Side-chain swaps in a nanobody against a helix-turn-helix protein

The target was a DNA-binding helix-turn-helix protein from Leifsonia aquatica.

Target sequence: MARTALTDDERAVGVRLGEALRQRRGIAQLSREGVARDAHISVETLRKAEQGHSPAISFLVLHRICRTLGLSLDALAQTLTEPVEDID

Starting nanobody, numbered sequentially along the chain: QVQLVESGGGLVQPRGSLRLSCAASGFTFSEAVMSWYRQAPGKEREMVSTISATGRLTNYSDSVKGRFTISRDNAKNTVYLHMNSLKPEDTAVYYCNAQTDDEQPWGQGTQVTVSS

Backbone model:
Amino acid sequence: MARTALTDDERAVGVRLGEALRQRRGIAQLSREGVARDAHISVETLRKAEQGHSPAISFLVLHRICRTLGLSLDALAQTLTEPVEDID
Amino acid sequence: QVQLVESGGGLVQPRGSLRLSCAASGFTFSEAVMSWYRQAPGKEREMVSTISATGRLTNYSDSVKGRFTISRDNAKNTVYLHMNSLKPEDTAVYYCNAQTDDEQPWGQGTQVTVSS
């Protein structure tokens, strides 16, 4: 999807992905620098993902990050594909 | 049933060494981030060290950096804490913790006492 602006749904996926990664890394108390190094990406790439700006992150990169953090790909995928629920 | 069982604590003299072990069962150990925490009487529980699920990334609190080493053996479902150059302020109950998708189980703790 090069050159196409993100839809609202894609933006929401990016936010959910970023929050899951940031939260799991924070709970594990692992540095962004270390996780980025282990996943073979720049710290800036990881920072953007955690900020919700990378809904199209490659599977290989995501797999590496998730393995480092012990986050199941199945659990993450379920979060990304669930309908948005009304929270009153 | 998820269990974490710490062992290896005891009484040790200052500048001594000790190795703690935490045997895990009931979850996929190789997919979990493992950590050691400690709590001294009257103090809050604090992180000591953590190790990524891959085993390639570690972190240490400033107070133990350079003296303690965390490692894991996924074939034995066990995480270790090698403690060197022990000080009286290292006296605490040491707890093993796992980070999984569904829960963050804790062990029962093992007492480390460094006599002054």

All structures and binding outcomes described here were computed rather than measured.

Introducing T54->S into the nanobody's CDR2 loosened its predicted grip on the target. The threonine had hydrogen-bonded to target D38 and rested against target R67. Serine kept the hydroxyl and gave up only a methyl group, but the variant could not be placed reliably, leaving the cause unclear. The starting sequence remained the working design.

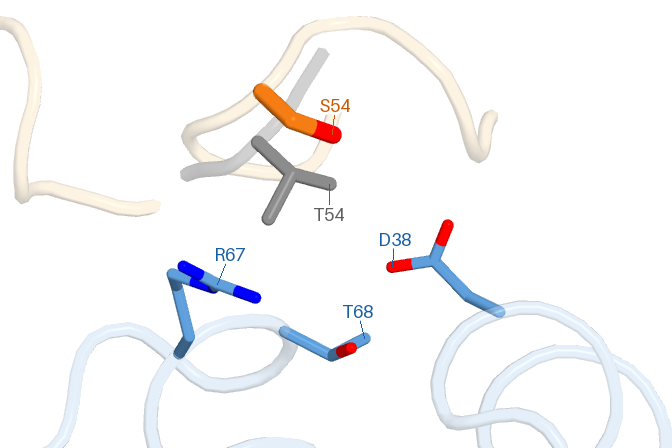
T54->S beside target D38, R67 and T68, with the old side chain gray, the new one orange and target residues blue. These views use one predicted model apiece and draw its polar contacts as dashes; the discussion ignores those that don't recur across predictions.

Pairing A53->F with T54->S brought a loss in predicted binding. The backbone of binder A53 had hydrogen-bonded to that of target T68, an approach that may have left little room for a phenyl ring. No dependable pose emerged, however, and the serine had already fared poorly alone, so phenylalanine could not be singled out.

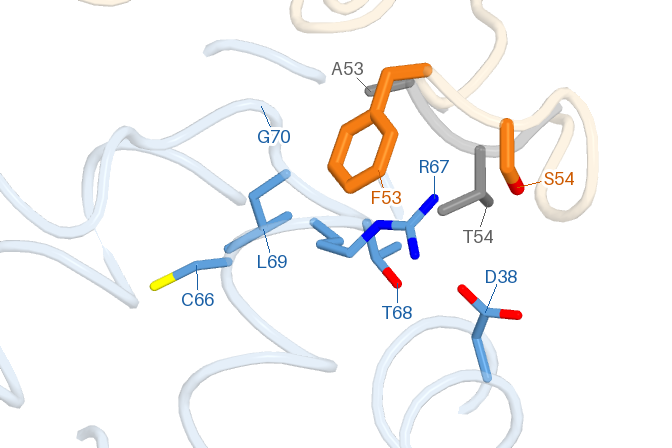
A53->F and T54->S laid onto the earlier design's pose, near target D38 and C66 through G70.

With Q99->Y in CDR3, predicted affinity worsened. Glutamine had lain against target I27; tyrosine kept that contact, hydrogen-bonded to its backbone and reached target A28. Elsewhere, binder V33 left target A28, binder S52 left target T68, and binder Y37 lost its hydrogen bond to target Q29. Accommodating the ring may have unsettled the wider interface.

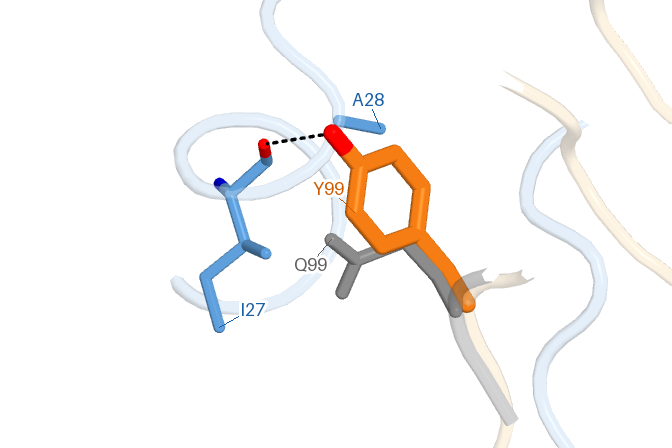
Q99->Y beside target I27 and A28.

Carrying S52->A and Q99->N, the modelled complex appeared less stable than that of the working design. Alanine preserved the contact with target T68, and binder T54 settled against target D38. Asparagine made a hydrogen bond through its backbone to target R24 but, being shorter than glutamine, no longer lay against target I27, a possible source of the loss. The pair was set aside.

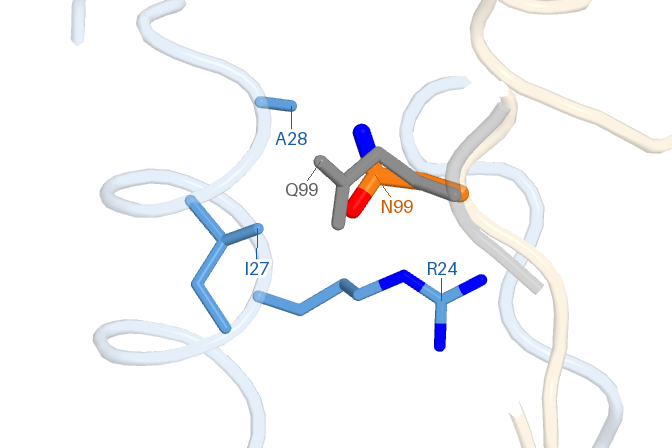
Q99->N beside target R24, I27 and A28.

Grafting V33->I and T100->S onto the working design weakened its predicted hold. In CDR1, isoleucine met target A28 and L69 as valine had, while binder residue 100 only grazed target R24 in either form. Hydrogen bonds from binder Y37 to target Q29 and binder A53 to target T68 disappeared, as did binder S52's contact with the latter. The bulkier isoleucine may have displaced its neighbours, though neither swap was tested alone.

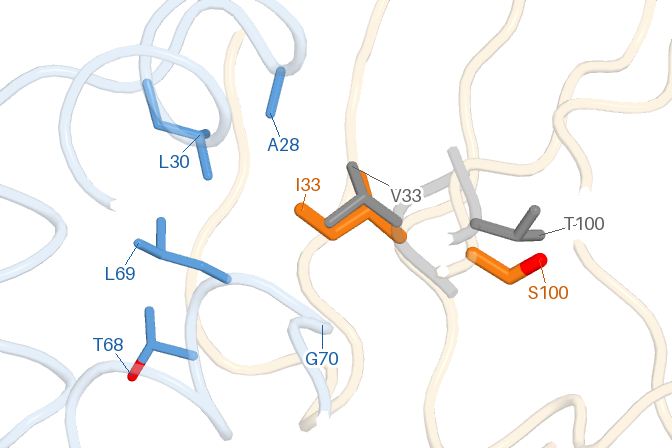
V33->I and T100->S, with target A28, L30, T68 and L69.

S52->A on its own produced a gain in predicted binding and entered the working design. Alanine sat against target T68 as serine had, and binder T54 again gained contact with target D38. The serine hydroxyl had made no hydrogen bond to the target, so removing it plausibly lowered the cost of burying this position. The result also pointed to Q99->N as the liability in the earlier pair.

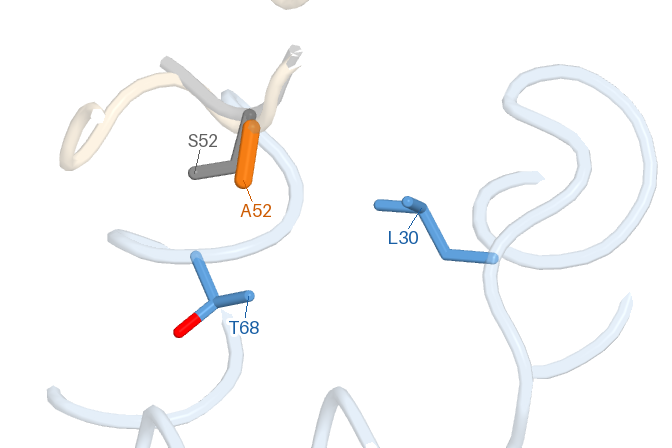
S52->A beside target L30 and T68.

After L57->I and D101->E, predicted affinity was about the same. Isoleucine retained leucine's contacts with target L30, G34, V35 and D38 and added target T68. Glutamate still touched target S72 but lost aspartate's hydrogen bonds to it and the salt bridge to target R24. The swaps may have offset each other or each mattered little, and neither was kept.

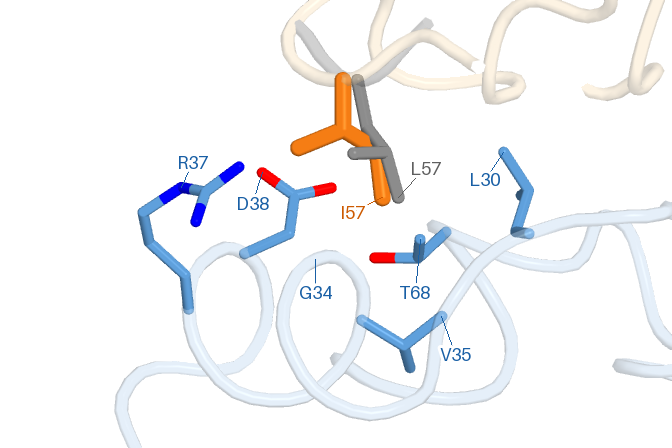
L57->I among target L30, G34, V35, D38 and T68.

With Q99->F, the computed complex appeared far less stable. No reliable pose showed what replaced glutamine's contact with target I27. Phenylalanine offered nearly the bulk of tyrosine without any side-chain hydrogen bonding. Together with the tyrosine and asparagine results, this suggested a site suited to a slender polar side chain of glutamine's length.

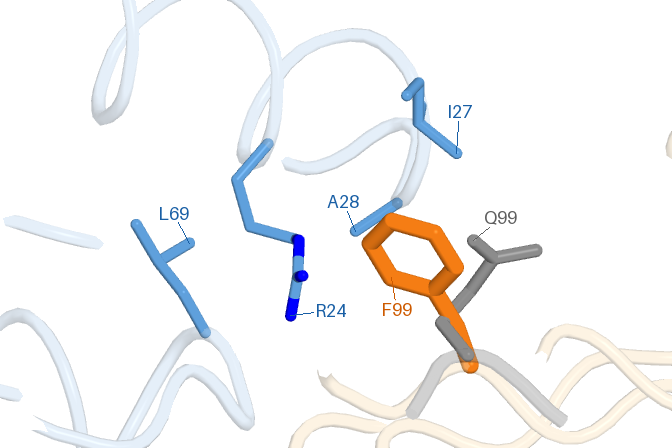
Q99->F with target R24, I27, A28 and L69.

Placing R56->D in CDR2 greatly loosened the predicted grip. Arginine had lain against target D38, forming a salt bridge with its carboxylate and a hydrogen bond to its backbone. Aspartate lost all of this and brought a negative charge close to the same residue. Turning attraction into repulsion was the likely reason for so large a loss.

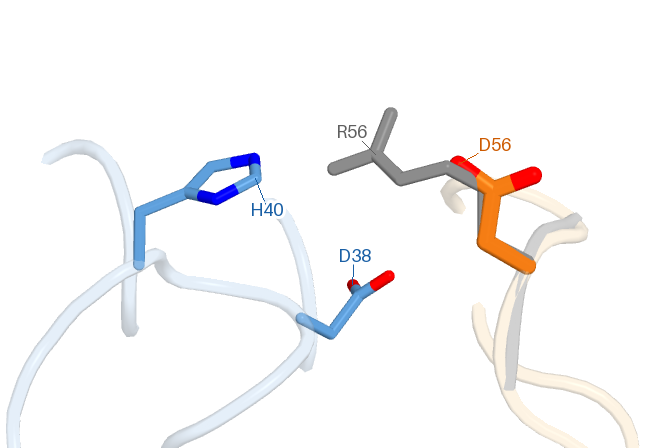
R56->D beside target D38 and H40.

A32->V in CDR1 made no clear difference to predicted binding. Neither side chain held a lasting contact with the target. Binder T50 came to rest against target A28, and the backbone of binder Q99 hydrogen-bonded to target R24, but these adjustments brought no evident advantage, and the working design stayed as it was.

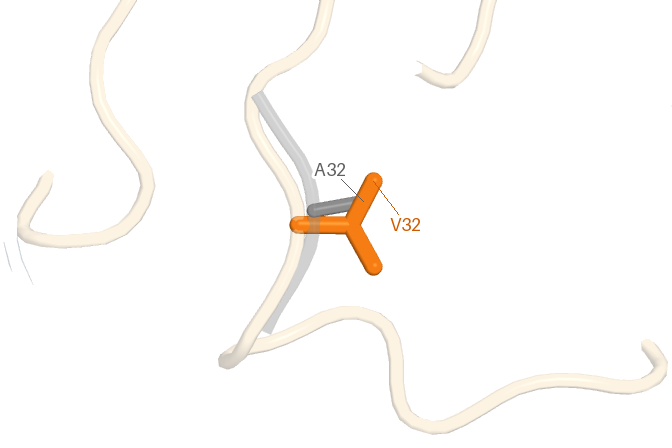
A32->V, with no target residue close enough to be drawn.

When A32->V was combined with A53->P, predicted affinity improved, and both swaps were carried forward. Valine still had no steady target contact. Proline, which lacks an amide hydrogen, leaned on target T68 in place of alanine's backbone hydrogen bond. Binder Q99 gained hydrogen bonds to target R24 and I27, while binder A52 and R56 lost some packing. Since valine alone had been neutral, proline appeared decisive in this pairing, perhaps by stiffening CDR2 in a suitable shape.

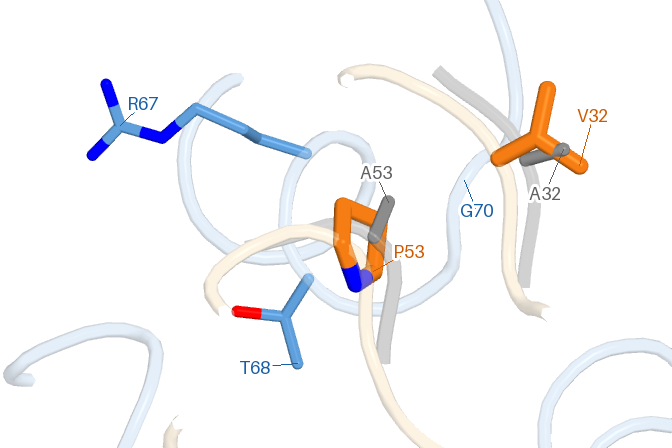
A53->P and A32->V, with target R67, T68 and G70.

Carrying T50->S and T54->S, the modelled complex appeared more stable, and this variant became the working design. The serines preserved the threonines' hydrogen bonds, from position 50 to the backbone of target A28 and from position 54 to target D38. Binder residue 50 gave up its packing against target Q29 and L30, while binder M47 and N59 gained packing against target A28 and Q29, respectively. T54->S had been unfavorable earlier, so either its partner or the altered loop may have made the difference.

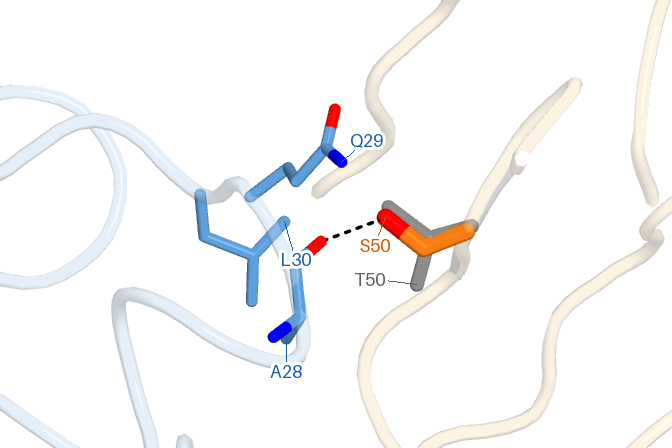
T50->S beside target A28, Q29 and L30.

Trimming the side chain further with S54->A left the predicted grip essentially unchanged. Alanine lost the hydrogen bond to target D38 and found no steady contact in its place. That bond apparently contributed little in this setting, possibly because water could satisfy the carboxylate equally well. Serine was retained.

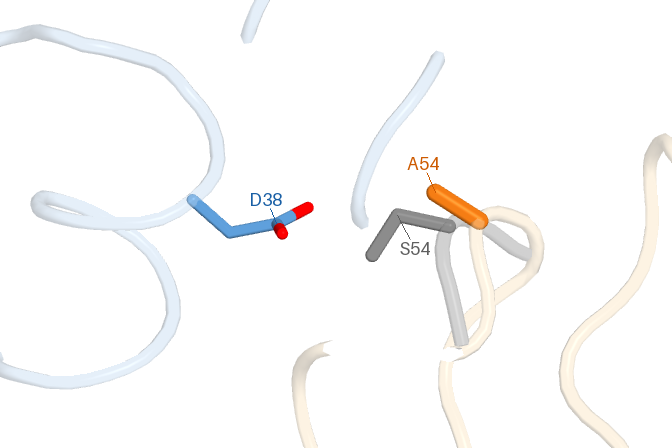
S54->A beside target D38.

D101->E alone yielded no appreciable difference in predicted binding. The longer glutamate lost the salt bridge to target R24 and the hydrogen bond to the side chain of target S72, but still bonded to that serine's backbone and lay against target S72 and A75. This salt bridge therefore seemed dispensable, although aspartate stayed in the working design.

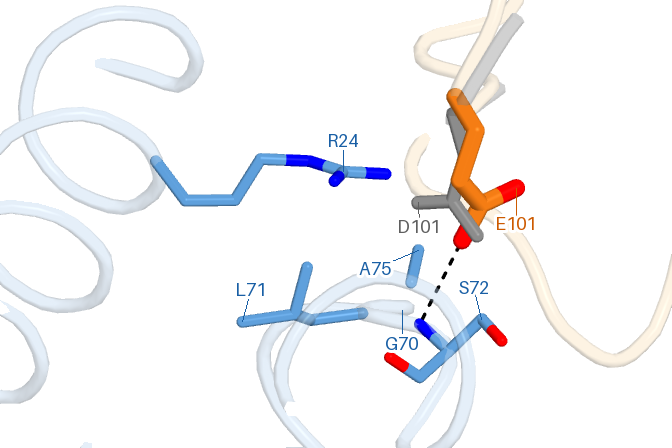
D101->E near target R24, S72 and A75.

With L57->T, predicted affinity fell. Leucine had covered target L30, G34, V35 and D38. Threonine added hydrogen bonds to target D38 and the backbone of target G34 but no longer reached target L30 or V35. The new polar bonds apparently did not repay the loss of nonpolar cover, which isoleucine had preserved.

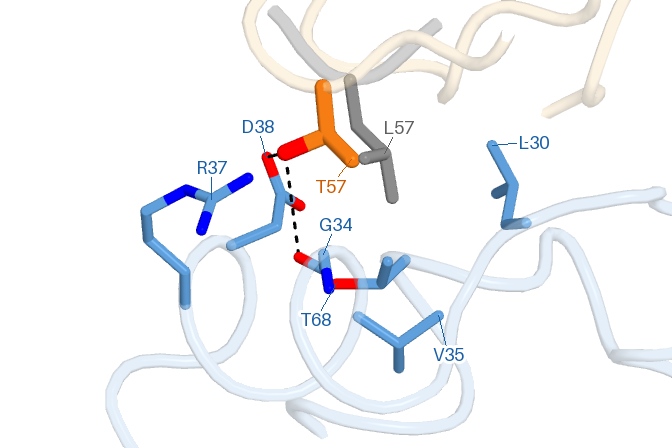
L57->T among target L30, G34, V35 and D38.

Bearing V33->T and A52->S, the computed complex appeared less stable than that of the working design. Threonine exchanged valine's nonpolar contact with target L69 for a hydrogen bond to its backbone, and serine only brushed target T68. Binder S54 lost its bond to target D38, and binder L57 drew away from target L30. The result agreed with the earlier preference for alanine at position 52, but the effects of the two new hydroxyls could not be separated.

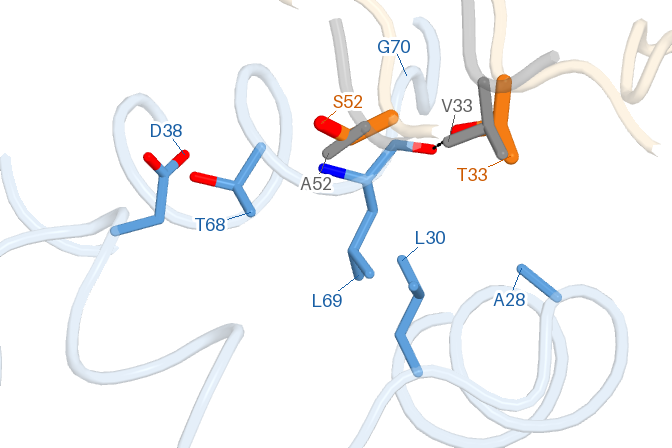
V33->T and A52->S, with target A28, L30, D38, T68 and L69.

Grafting L57->R and T58->W onto the working design sharply weakened its predicted hold. Leucine had covered the patch around target L30 and V35, whereas threonine had scarcely reached target L30. A charge on that nonpolar surface or the bulk of tryptophan could have been responsible, but the variant gave no trustworthy pose to distinguish them.

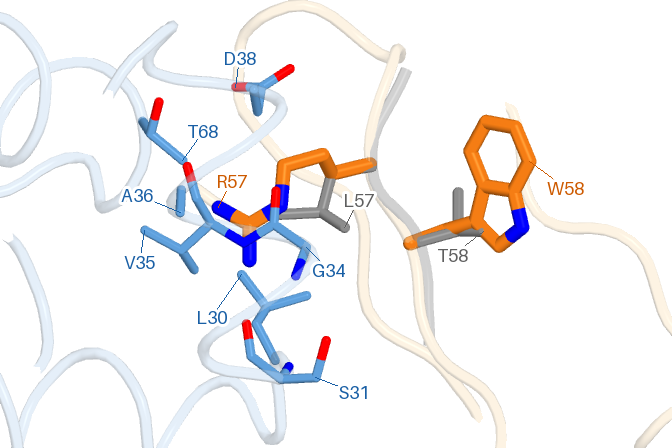
L57->R and T58->W laid onto the earlier design's pose, near target L30, G34, V35 and D38.

The best design overall carried A32->V, T50->S, S52->A, A53->P and T54->S. It was predicted to bind far better than the starting nanobody, with a confidently modelled interface.

Final sequence: QVQLVESGGGLVQPRGSLRLSCAASGFTFSEVVMSWYRQAPGKEREMVSSIAPSGRLTNYSDSVKGRFTISRDNAKNTVYLHMNSLKPEDTAVYYCNAQTDDEQPWGQGTQVTVSS

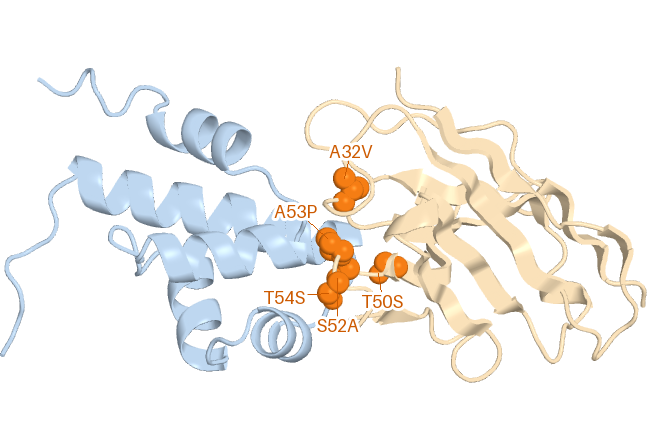
The whole final complex, with the target pale blue, the binder pale orange and the side chains that differ from the start as orange spheres.

For this target, the predictions favored a binder with arginine at 56 facing target D38, a leucine-sized nonpolar side chain at 57 covering target L30, G34 and V35, and glutamine at 99 lying against target I27 and A28. Around these, binder V33 met target L69, binder M47 and N59 held target Q29, and an acidic residue at 101, either aspartate or glutamate, engaged target S72 and A75. The gains came with compact residues in CDR2: alanine at 52, proline at 53 alongside CDR1 valine at 32, and serines introduced together at 50 and 54, the latter replaceable by alanine.

The predictions disfavored a negative charge at binder position 56, an aromatic ring at 99 and a small polar residue at 57. On the less direct evidence of paired swaps, they also argued against shortening residue 99, making residue 33 larger or more polar, and adding bulky side chains to CDR2. Preserving the close nonpolar fit and the charge pairing with target D38 was a better guide to predicted affinity than adding hydrogen bonds.